The starting design is an antibody Fv directed at thymidine kinase from Stutzerimonas stutzeri.

Target sequence: MKLEIIRGPAMSGKTTKLQEILRNAGDKGASIMAGVWSPGSLARSVERIASGSLVTTITIDDCSASQLKMLEKVCKASRWPGVTIYAVEAA

Starting Fv: VH: QVQLQQSGAELMKPGASVKISCKATGYTFTDYYSEWVKQRPGHGLEWIGEIYADDGDIHYNEKFKGKATFTADKSSNTAYMQLSSLTSEDSAVYYCARLVLSPGRAEMYWGQGTSVTVSS VL: DIKMTQSPSSMYASLGERVTITCKASQDIFNIVNWFQQKPGKSPKTLIYRASNLADGVPSRFSGSGSGQDYSLTISSLEYEDMGIYYCLQYFQLPQTFGSGTKLEIK

Predicted complex (target, then binder):
């Protein structure tokens, strides 16, 4: 998997950018709210989505630094080269 | 051929603890989740939680936090679930399962179930 | 938590009849849904994974379909061996959640 991190201050349009990416992906897109999930559980949810042949784009809003670090690790070791993750860093 | 063998039926008293085992045979290990599921008549199937085989990371359904405890022994290919402070609401059939993820595929393989009966 | 609303809760159908069971998710789950069959006294058995993919060894009369929030399992021509309880499961988000089940009985 490929990881694209979107950084910036609160109200800089980061969520709007994710929504546009998800819209452009259509049926091949999936979205996750990062919430208070552990970095491990978030990464595994991403792997569950990526294991399907349909999804090529995953958007993740409000990621913590520890969640982003785990996503970087999973993407480096990933078996799904055709999937791109767009993750917004929380402000 | 994938086979999951669970430990036998348990008759327990309220307040006790029980430990259920789940041993897998007949497949080459890949990355997988060891899943635990509760089935009561009239309540259907409930996901208790999972443990990831590679790093031992655990996720509990919030409803079962403090009730269920997962462990695993990779050398024997066996997962365990302990249920504590048993009440009559814990009387159920408990299944273990393996969720195996691969490209284009996400299959779940089930054990035979373990009946736990809690009687006062 | 993602709620899976499964219907009907029970049904009677005749041999050879087309049967459809549905699950509606409380949000998009992106086809991350499996279907299981449970015969009396047996553990569940996977029929369909990822909404539409037939599991190994499952008869071709079973099929799955759907997208977004709405998913269905279809038996094209009912056979006696198909009696049992059917469940959907979303595993898109934790906690994983099952539908309430559909008991299928033959007239």
């Amino acid at each position: 998997m490929k990881l694209e991190i979107i950084r910036g201050p609160a109200m800089s349009g980061k969520t709007t950018k994710l929504q546009e990416i998800l819209r452009n992906a259509g049926d091949k897109g999936a979205s996750i709210m990062a919430g208070v999930w552990s970095p491990g559980s978030l990464a595994r949810s991403v792997e569950r989505i990526a294991s399907g042949s349909l999804v090529t784009t995953i958007t993740i809003d409000d990621c913590s630094a520890s969640q982003l670090k785990m996503l970087e690790k999973v993407c480096k070791a990933s078996r799904w080269p055709g999937v791109t993750i767009y993750a917004v860093e929380a402000a | 051929q994938v086979q999951l063998q669970q430990s036998g039926a348990e008759l327990m008293k309220p307040g006790a603890s029980v430990k259920i085992s789940c041993k897998a045979t007949g497949y080459t290990f890949t990355d997988y989740y060891s899943e635990w599921v509760k089935q009561r008549p009239g309540h259907g199937l409930e996901w208790i939680g999972e443990i990831y085989a590679d790093d031992g990371d655990i996720h509990y359904n919030e409803k079962f936090k403090g009730k269920a405890t997962f462990t695993a022994d990779k050398s024997s290919n066996t997962a365990y679930m302990q249920l504590s402070s048993l009440t009559s609401e814990d009387s159920a059939v408990y299944y273990c399962a393996r969720l195996v993820l691969s490209p284009g595929r996400a299959e779940m393989y089930w054990g035979q179930g373990t009946s736990v009966t809690v009687s006062s | 938590d993602i709620k899976m609303t499964q219907s009907p809760s029970s049904m009677y159908a005749s041999l050879g009849e087309r049967v459809t069971i549905t699950c509606k998710a409380s949000q998009d789950i992106f086809n991350i849904v499996n279907w299981f069959q449970q015969k009396p006294g047996k553990s569940p058995k996977t029929l369909i994974y990822r909404a539409s993919n037939l599991a190994d060894g499952v008869p071709s009369r079973f099929s799955g379909s759907g997208s977004g929030q709405d998913y269905s399992l279809t038996i094209s021509s009912l056979e006696y061996e198909d009696m049992g309880i059917y469940y959907c499961l979303q595993y898109f988000q934790l906690p994983q959640t099952f539908g309430s089940g559909t008991k299928l009985e033959i007239k």

No binding was measured, and all structures and outcomes described here are computed predictions. Heavy- and light-chain residues carry the prefixes H: and L:, target residues carry none, and numbering is sequential along each chain.

The Fv sits over a target helix bearing R44 and R48. The heavy chain supplies salt bridges, from H:D55 and H:D57 to R44, H:E50 to R48 and H:D31 to R79, while the backbone of H:G104 hydrogen-bonds to that of S51. The light chain contributes mostly nonpolar contact: L:F30 meets A30, L:I32 and L:F92 meet I49, and L:Y91 lies along R48. Each trial is compared with the reference, the best design up to that point.

## Trial 1

L:R50Y, in CDR-L2, is predicted to improve binding. The arginine only rests against G52. The tyrosine covers S51 and G52 and hydrogen-bonds to S51 and to the backbone of R48 and G52. Its hydroxyl probably suits the exposed polar groups at the end of the helix in this pose. The variant becomes the reference.

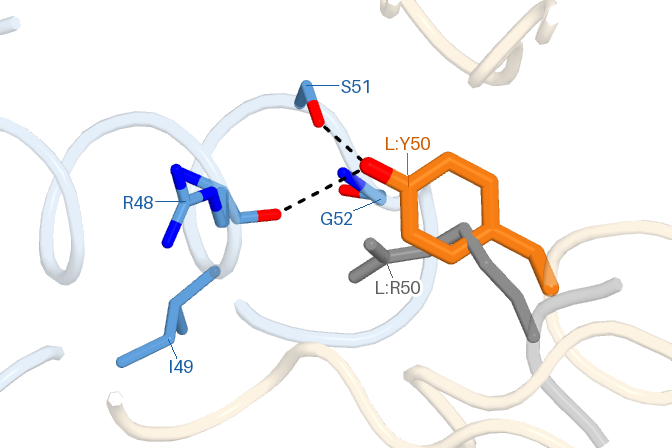
L:R50Y beside R48, I49, S51 and G52, with the old side chain gray, the new one orange and target residues blue. In every panel, a dashed line is a polar contact in that particular model; a bond that most other predictions lack is treated as absent in the text.

## Trial 2

Together, H:L101Y in CDR-H3 and L:F30V and L:N31I in CDR-L1 give a large predicted loss. In the reference, these positions contact E47 and R48, A30, and L54, respectively. The variant cannot be placed reliably, so its contacts are unknown and no single mutation can be blamed. All three are discarded.

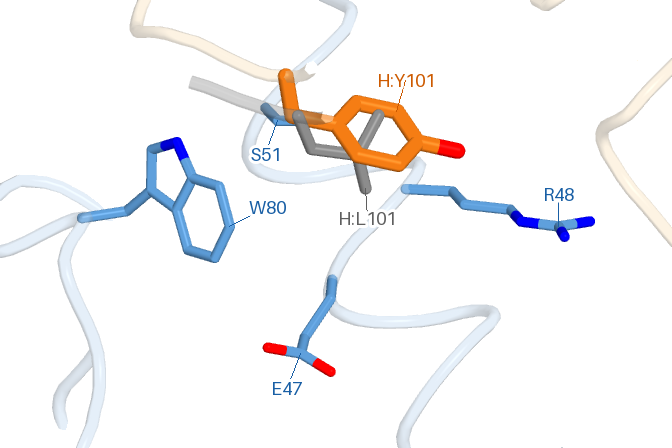
H:L101Y with E47, R48, S51 and W80.

## Trial 3

L:Y91F, in CDR-L3, leaves predicted binding about the same. Either ring lies against R48, and the phenylalanine also makes a hydrogen bond to it through the backbone. The hydroxyl appears dispensable in this arrangement. The reference keeps its tyrosine.

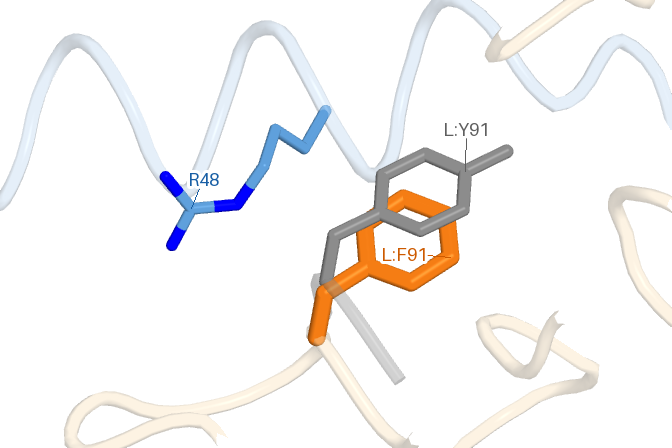
L:Y91F next to R48.

## Trial 4

The combination of H:D31N in CDR-H1, L:Y50F in CDR-L2 and L:F92D in CDR-L3 ranks far worse. It removes the charge that pairs with R79, the hydroxyl near S51 and G52, and the ring against I49. No dependable pose emerges, and any of these changes could contribute. The reference stands.

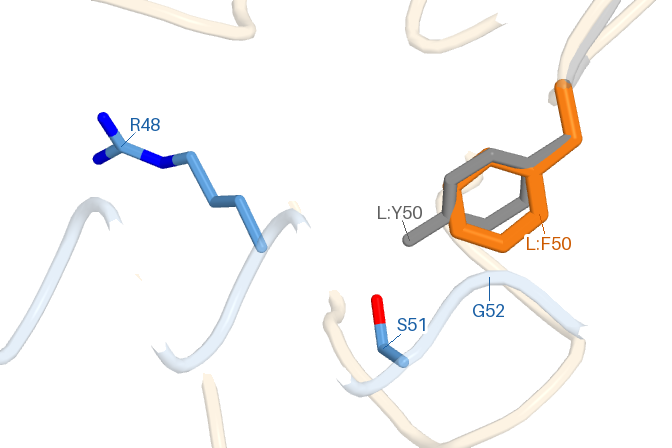
L:Y50F, laid onto the earlier design's pose, with R48, S51 and G52.

## Trial 5

With H:D55N in CDR-H2, H:L99R in CDR-H3 and L:Y91E in CDR-L3, predicted binding is much weaker. The set neutralizes a salt-bridge partner of R44, puts a positive charge where leucine grazes R48, and replaces the ring against R48 with an acid. Repulsion between arginines is plausible, but the variant's placement is too uncertain to tell. None is kept.

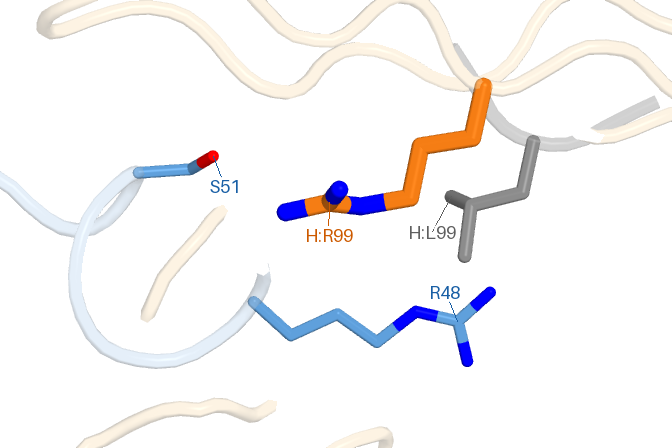
H:L99R with R48 and S51.

## Trial 6

L:F92D alone is strongly disfavored by the calculation. The phenylalanine lies against I49, whereas the aspartate variant has no reliable placement. A small charged group is probably a poor match for this hydrophobic surface. This mutation could by itself account for the loss in trial 4, although that does not clear the other two. Phenylalanine stays.

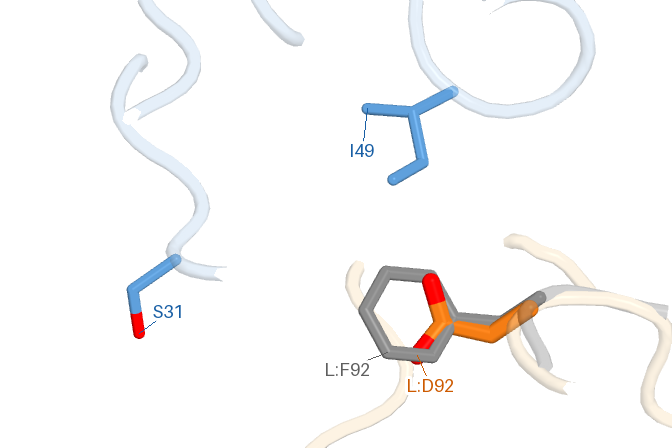
L:F92D, laid onto the earlier design's pose, with S31 and I49.

## Trial 7

H:S102G, in CDR-H3, is predicted to impair binding. Serine and glycine both make only slight contact with S51 and W80, so the contacts do not explain the result. Greater loop flexibility with glycine is one possibility. Serine is retained.

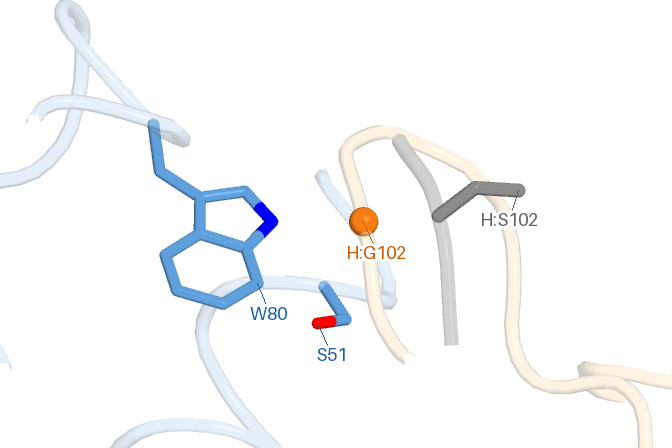
H:S102G near S51 and W80.

## Trial 8

L:I32V, in CDR-L1, ranks about level with the reference. The shorter branched side chain still reaches I49, which suggests some tolerance in size. Elsewhere, the salt bridge from H:D31 to R79 disappears without evident net cost. The mutation is not adopted.

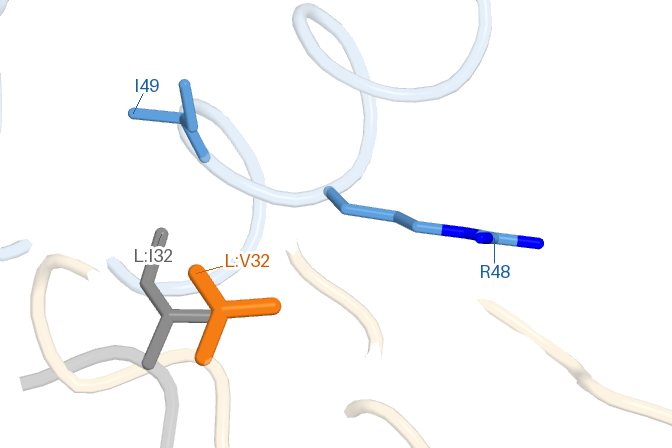
L:I32V with R48 and I49.

## Trial 9

H:Y52K in CDR-H2, L:F30Y in CDR-L1 and L:Y50S in CDR-L2 together produce a large predicted gain. H:Y52 lay against R44, but the lysine has no persistent target contact. L:Y30 extends the old contact with A30 to S31. L:S50 gives up the tyrosine's hydrogen bonds and only brushes L54.

The surrounding contacts also reorganize. H:S102 replaces H:G104 as the backbone partner of S51, H:L101 reaches G52, and H:H59 meets R44. The bridge from H:D31 to R79 and a contact between L:L94 and W37 are lost. The benefit may lie in this new seating of CDR-H3, but the trial cannot divide the credit among the mutations. All three enter the reference.

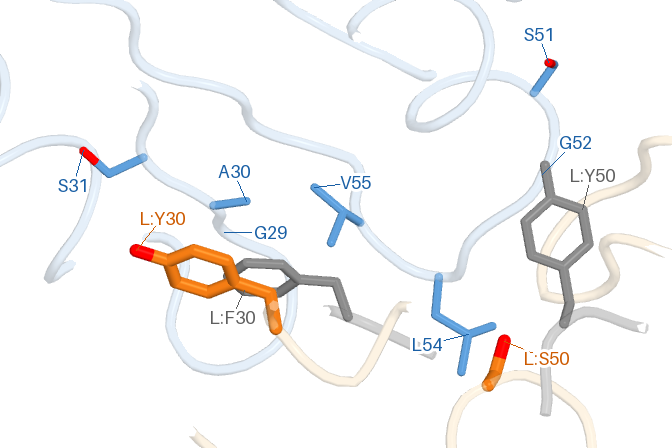
L:F30Y and L:Y50S with G29, A30, S31, S51, G52, L54 and V55.

## Trial 10

L:Y91F, tested on the new reference, gives a large predicted loss. The tyrosine now lies against G52 and hydrogen-bonds to its backbone; phenylalanine instead makes a backbone hydrogen bond to R48. CDR-H3 loses its H:S102–S51 and H:G104–S53 backbone bonds, and H:G104 returns to S51. The hydroxyl that was dispensable in trial 3 now appears to help hold the arrangement together, and it is retained.

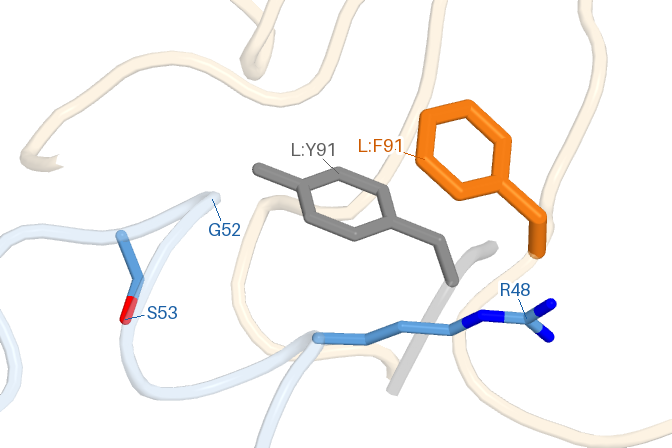
L:Y91F with R48, G52 and S53.

## Trial 11

Predicted binding is far weaker with H:P103A in CDR-H3. The proline rests against W80, while alanine holds no lasting contact. H:L101 loses R48 and G52, and H:S102 loses its bond to S51, although H:A106 gains contact with G52. Proline restricts the backbone and may therefore keep its neighbors in position. The reference is unchanged.

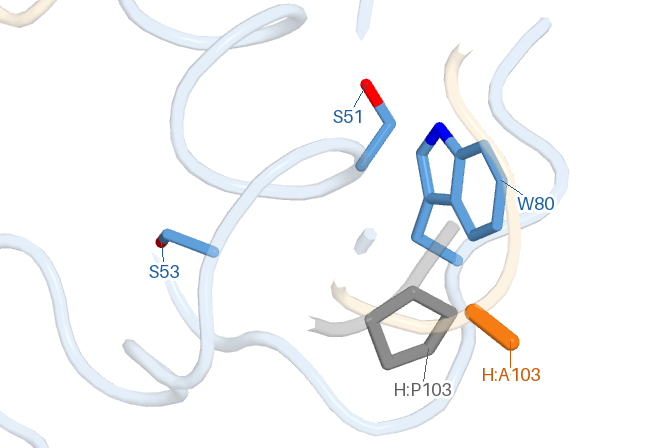
H:P103A with S51, S53 and W80.

## Trial 12

L:Y91M ranks worse than the reference. Methionine loses both the hydrogen bond and the close contact with G52, and only skims R48. This again points to a role for the hydroxyl, though the contacts do not show why methionine costs less than phenylalanine. Tyrosine stays.

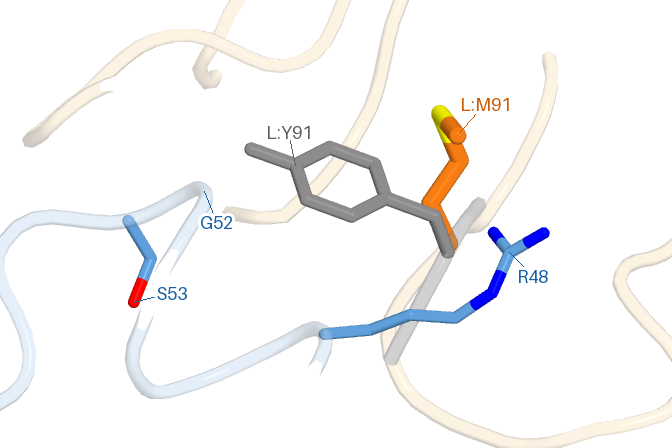
L:Y91M with R48, G52 and S53.

## Trial 13

With L:Q93M in CDR-L3, predicted binding is stronger. Glutamine makes only glancing contact with W37 and S45, whereas methionine settles among the target's I32, W37, L42 and S45. Neighboring L:F92 also gains contact with A30. A flexible nonpolar side chain probably fills this largely hydrophobic patch better than an amide does. The mutation is carried forward.

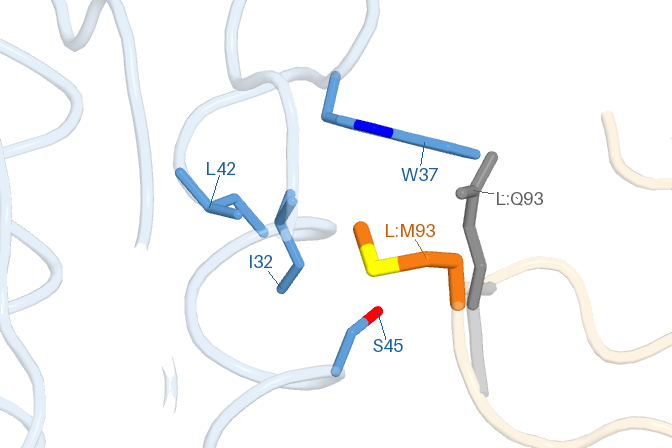
L:Q93M among the target's I32, W37, L42 and S45.

## Trial 14

L:S50Y is predicted to impair binding severely. In place of the serine's light touch on L54, tyrosine lies against G52, without the hydrogen bonds of trial 1. The Fv moves, regaining the bridge from H:D31 to R79 but losing the H:L101 contact with G52 and the backbone bonds of H:S102 and H:G104. A ring that helped in the earlier pose now seems to compete with CDR-H3 for the end of the helix. Serine is kept.

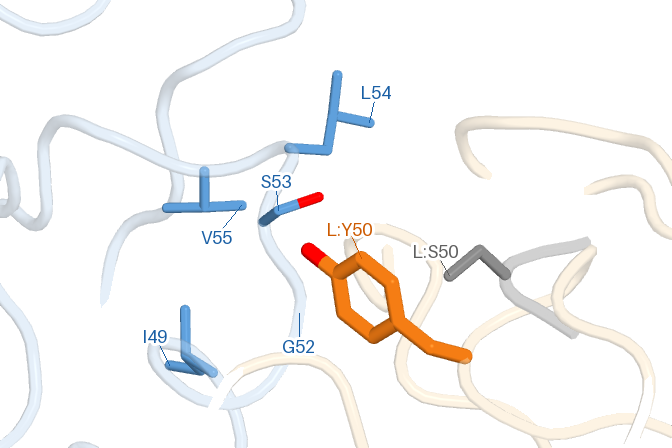
L:S50Y with I49, G52, S53, L54 and V55.

## Trial 15

L:M93N ranks far worse. Of the patch that methionine covers, asparagine reaches only W37. The binder repositions, and CDR-H3 loses the same contacts as in trial 14, despite new polar links to R44, E47 and R79. Together with the glutamine result, this suggests that the site needs both reach and hydrophobicity. Methionine remains.

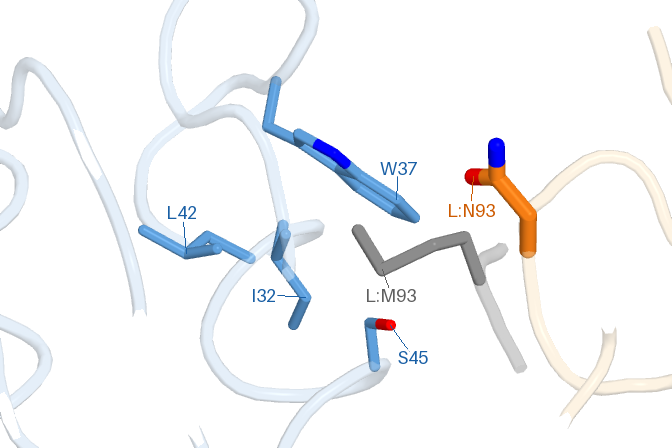
L:M93N with the target's I32, W37, L42 and S45.

## Trial 16

A large predicted loss follows L:Y30L in CDR-L1. Tyrosine lies across A30 and S31, while leucine contacts I49 instead. The Fv sits differently, with L:Y91 back against R48, and the H:S102–S51 and H:R105–G52 backbone bonds are lost. The broad ring may be needed to anchor this edge of the interface. The mutation is dropped.

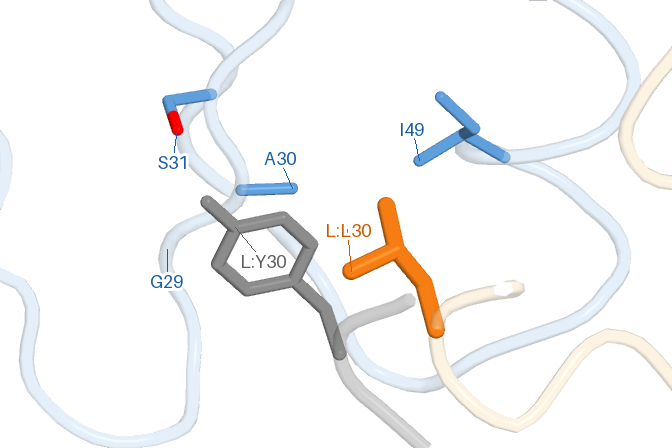
L:Y30L with G29, A30, S31 and I49.

## Trial 17

The calculation strongly disfavors H:H59K in CDR-H2 combined with H:S102N in CDR-H3 and L:F92L in CDR-L3. Lysine keeps the contact with R44, though it brings like charges together. Asparagine loses the backbone bond to S51. Leucine retains I49 and gains S45, but gives up the target's A30 and I32. The binder is displaced, and the H:E35 salt bridge to R48 breaks. The individual effects cannot be separated, and none of the mutations is kept.

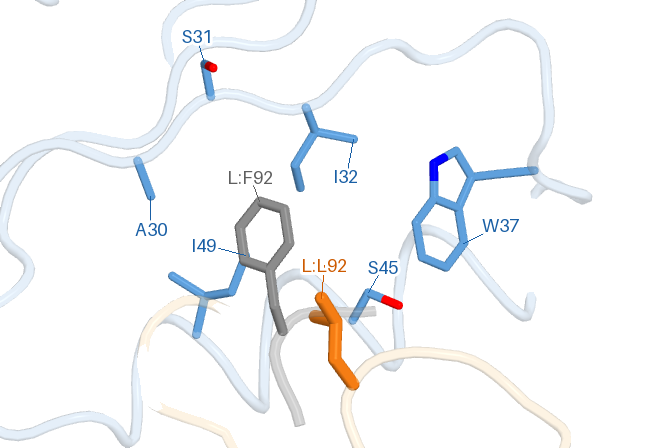
L:F92L with the target's A30, S31, I32, W37, S45 and I49.

## Trial 18

L:Y30V makes predicted binding much weaker. Valine replaces the tyrosine's contact across A30 and S31 with marginal approaches to A30, S53 and V55. The Fv moves, and CDR-H3 again loses its contacts at S51, G52 and S53. Like leucine, valine appears too small to substitute for the ring. Tyrosine is retained.

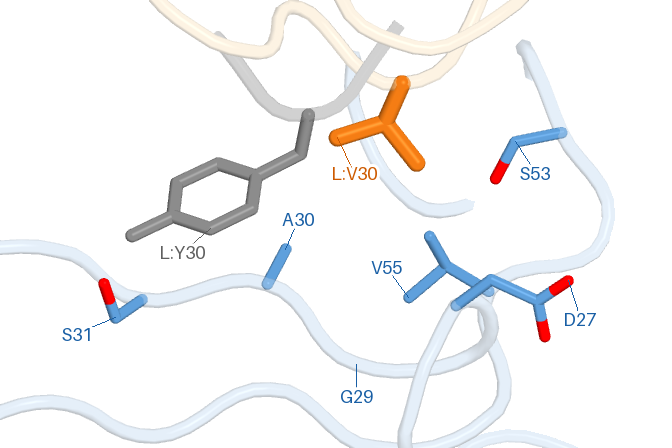
L:Y30V with D27, G29, A30, S31, S53 and V55.

## Final design and target preferences

The best design overall comes from trial 13 and differs from the start by H:Y52K, L:F30Y, L:R50S and L:Q93M. It ranks far better than the starting Fv, and its interface is predicted with confidence.

Final Fv: VH: QVQLQQSGAELMKPGASVKISCKATGYTFTDYYSEWVKQRPGHGLEWIGEIKADDGDIHYNEKFKGKATFTADKSSNTAYMQLSSLTSEDSAVYYCARLVLSPGRAEMYWGQGTSVTVSS VL: DIKMTQSPSSMYASLGERVTITCKASQDIYNIVNWFQQKPGKSPKTLIYSASNLADGVPSRFSGSGSGQDYSLTISSLEYEDMGIYYCLQYFMLPQTFGSGTKLEIK

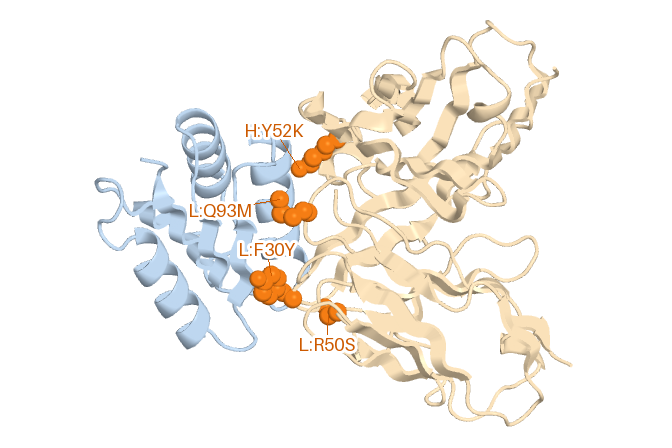
The whole final complex, with the target pale blue, the binder pale orange and side chains that differ from the start as orange spheres.

In the modelled complex, acidic residues meet the helix arginines: H:E50 pairs with R44 and R48, and H:E35 with R48. H:Y33, H:H59, L:L94 and L:Q96 surround these pairs. None of these positions was mutated alone, so their importance is inferred from the structure.

At the end of the helix, the predictions favor backbone hydrogen bonds from H:S102, H:G104 and H:R105 to S51, S53 and G52, respectively, with H:L101 lying alongside. This arrangement does best with proline at H:103, tyrosine at L:91 to bond to the G52 backbone, and a small serine at L:50. On the neighboring nonpolar surface, the predictions favor tyrosine at L:30 over A30 and S31, phenylalanine at L:92 against I49, and methionine at L:93 in the patch around W37 and L42.

They disfavor aspartate at L:92, amides at L:93, smaller aliphatic residues at L:30, and glycine or alanine in place of H:S102 or H:P103, respectively. Once CDR-H3 is seated this way, a bulky ring at L:50 and loss of the L:91 hydroxyl are also disfavored, and salt bridges gained elsewhere do not make up for disturbing the loop.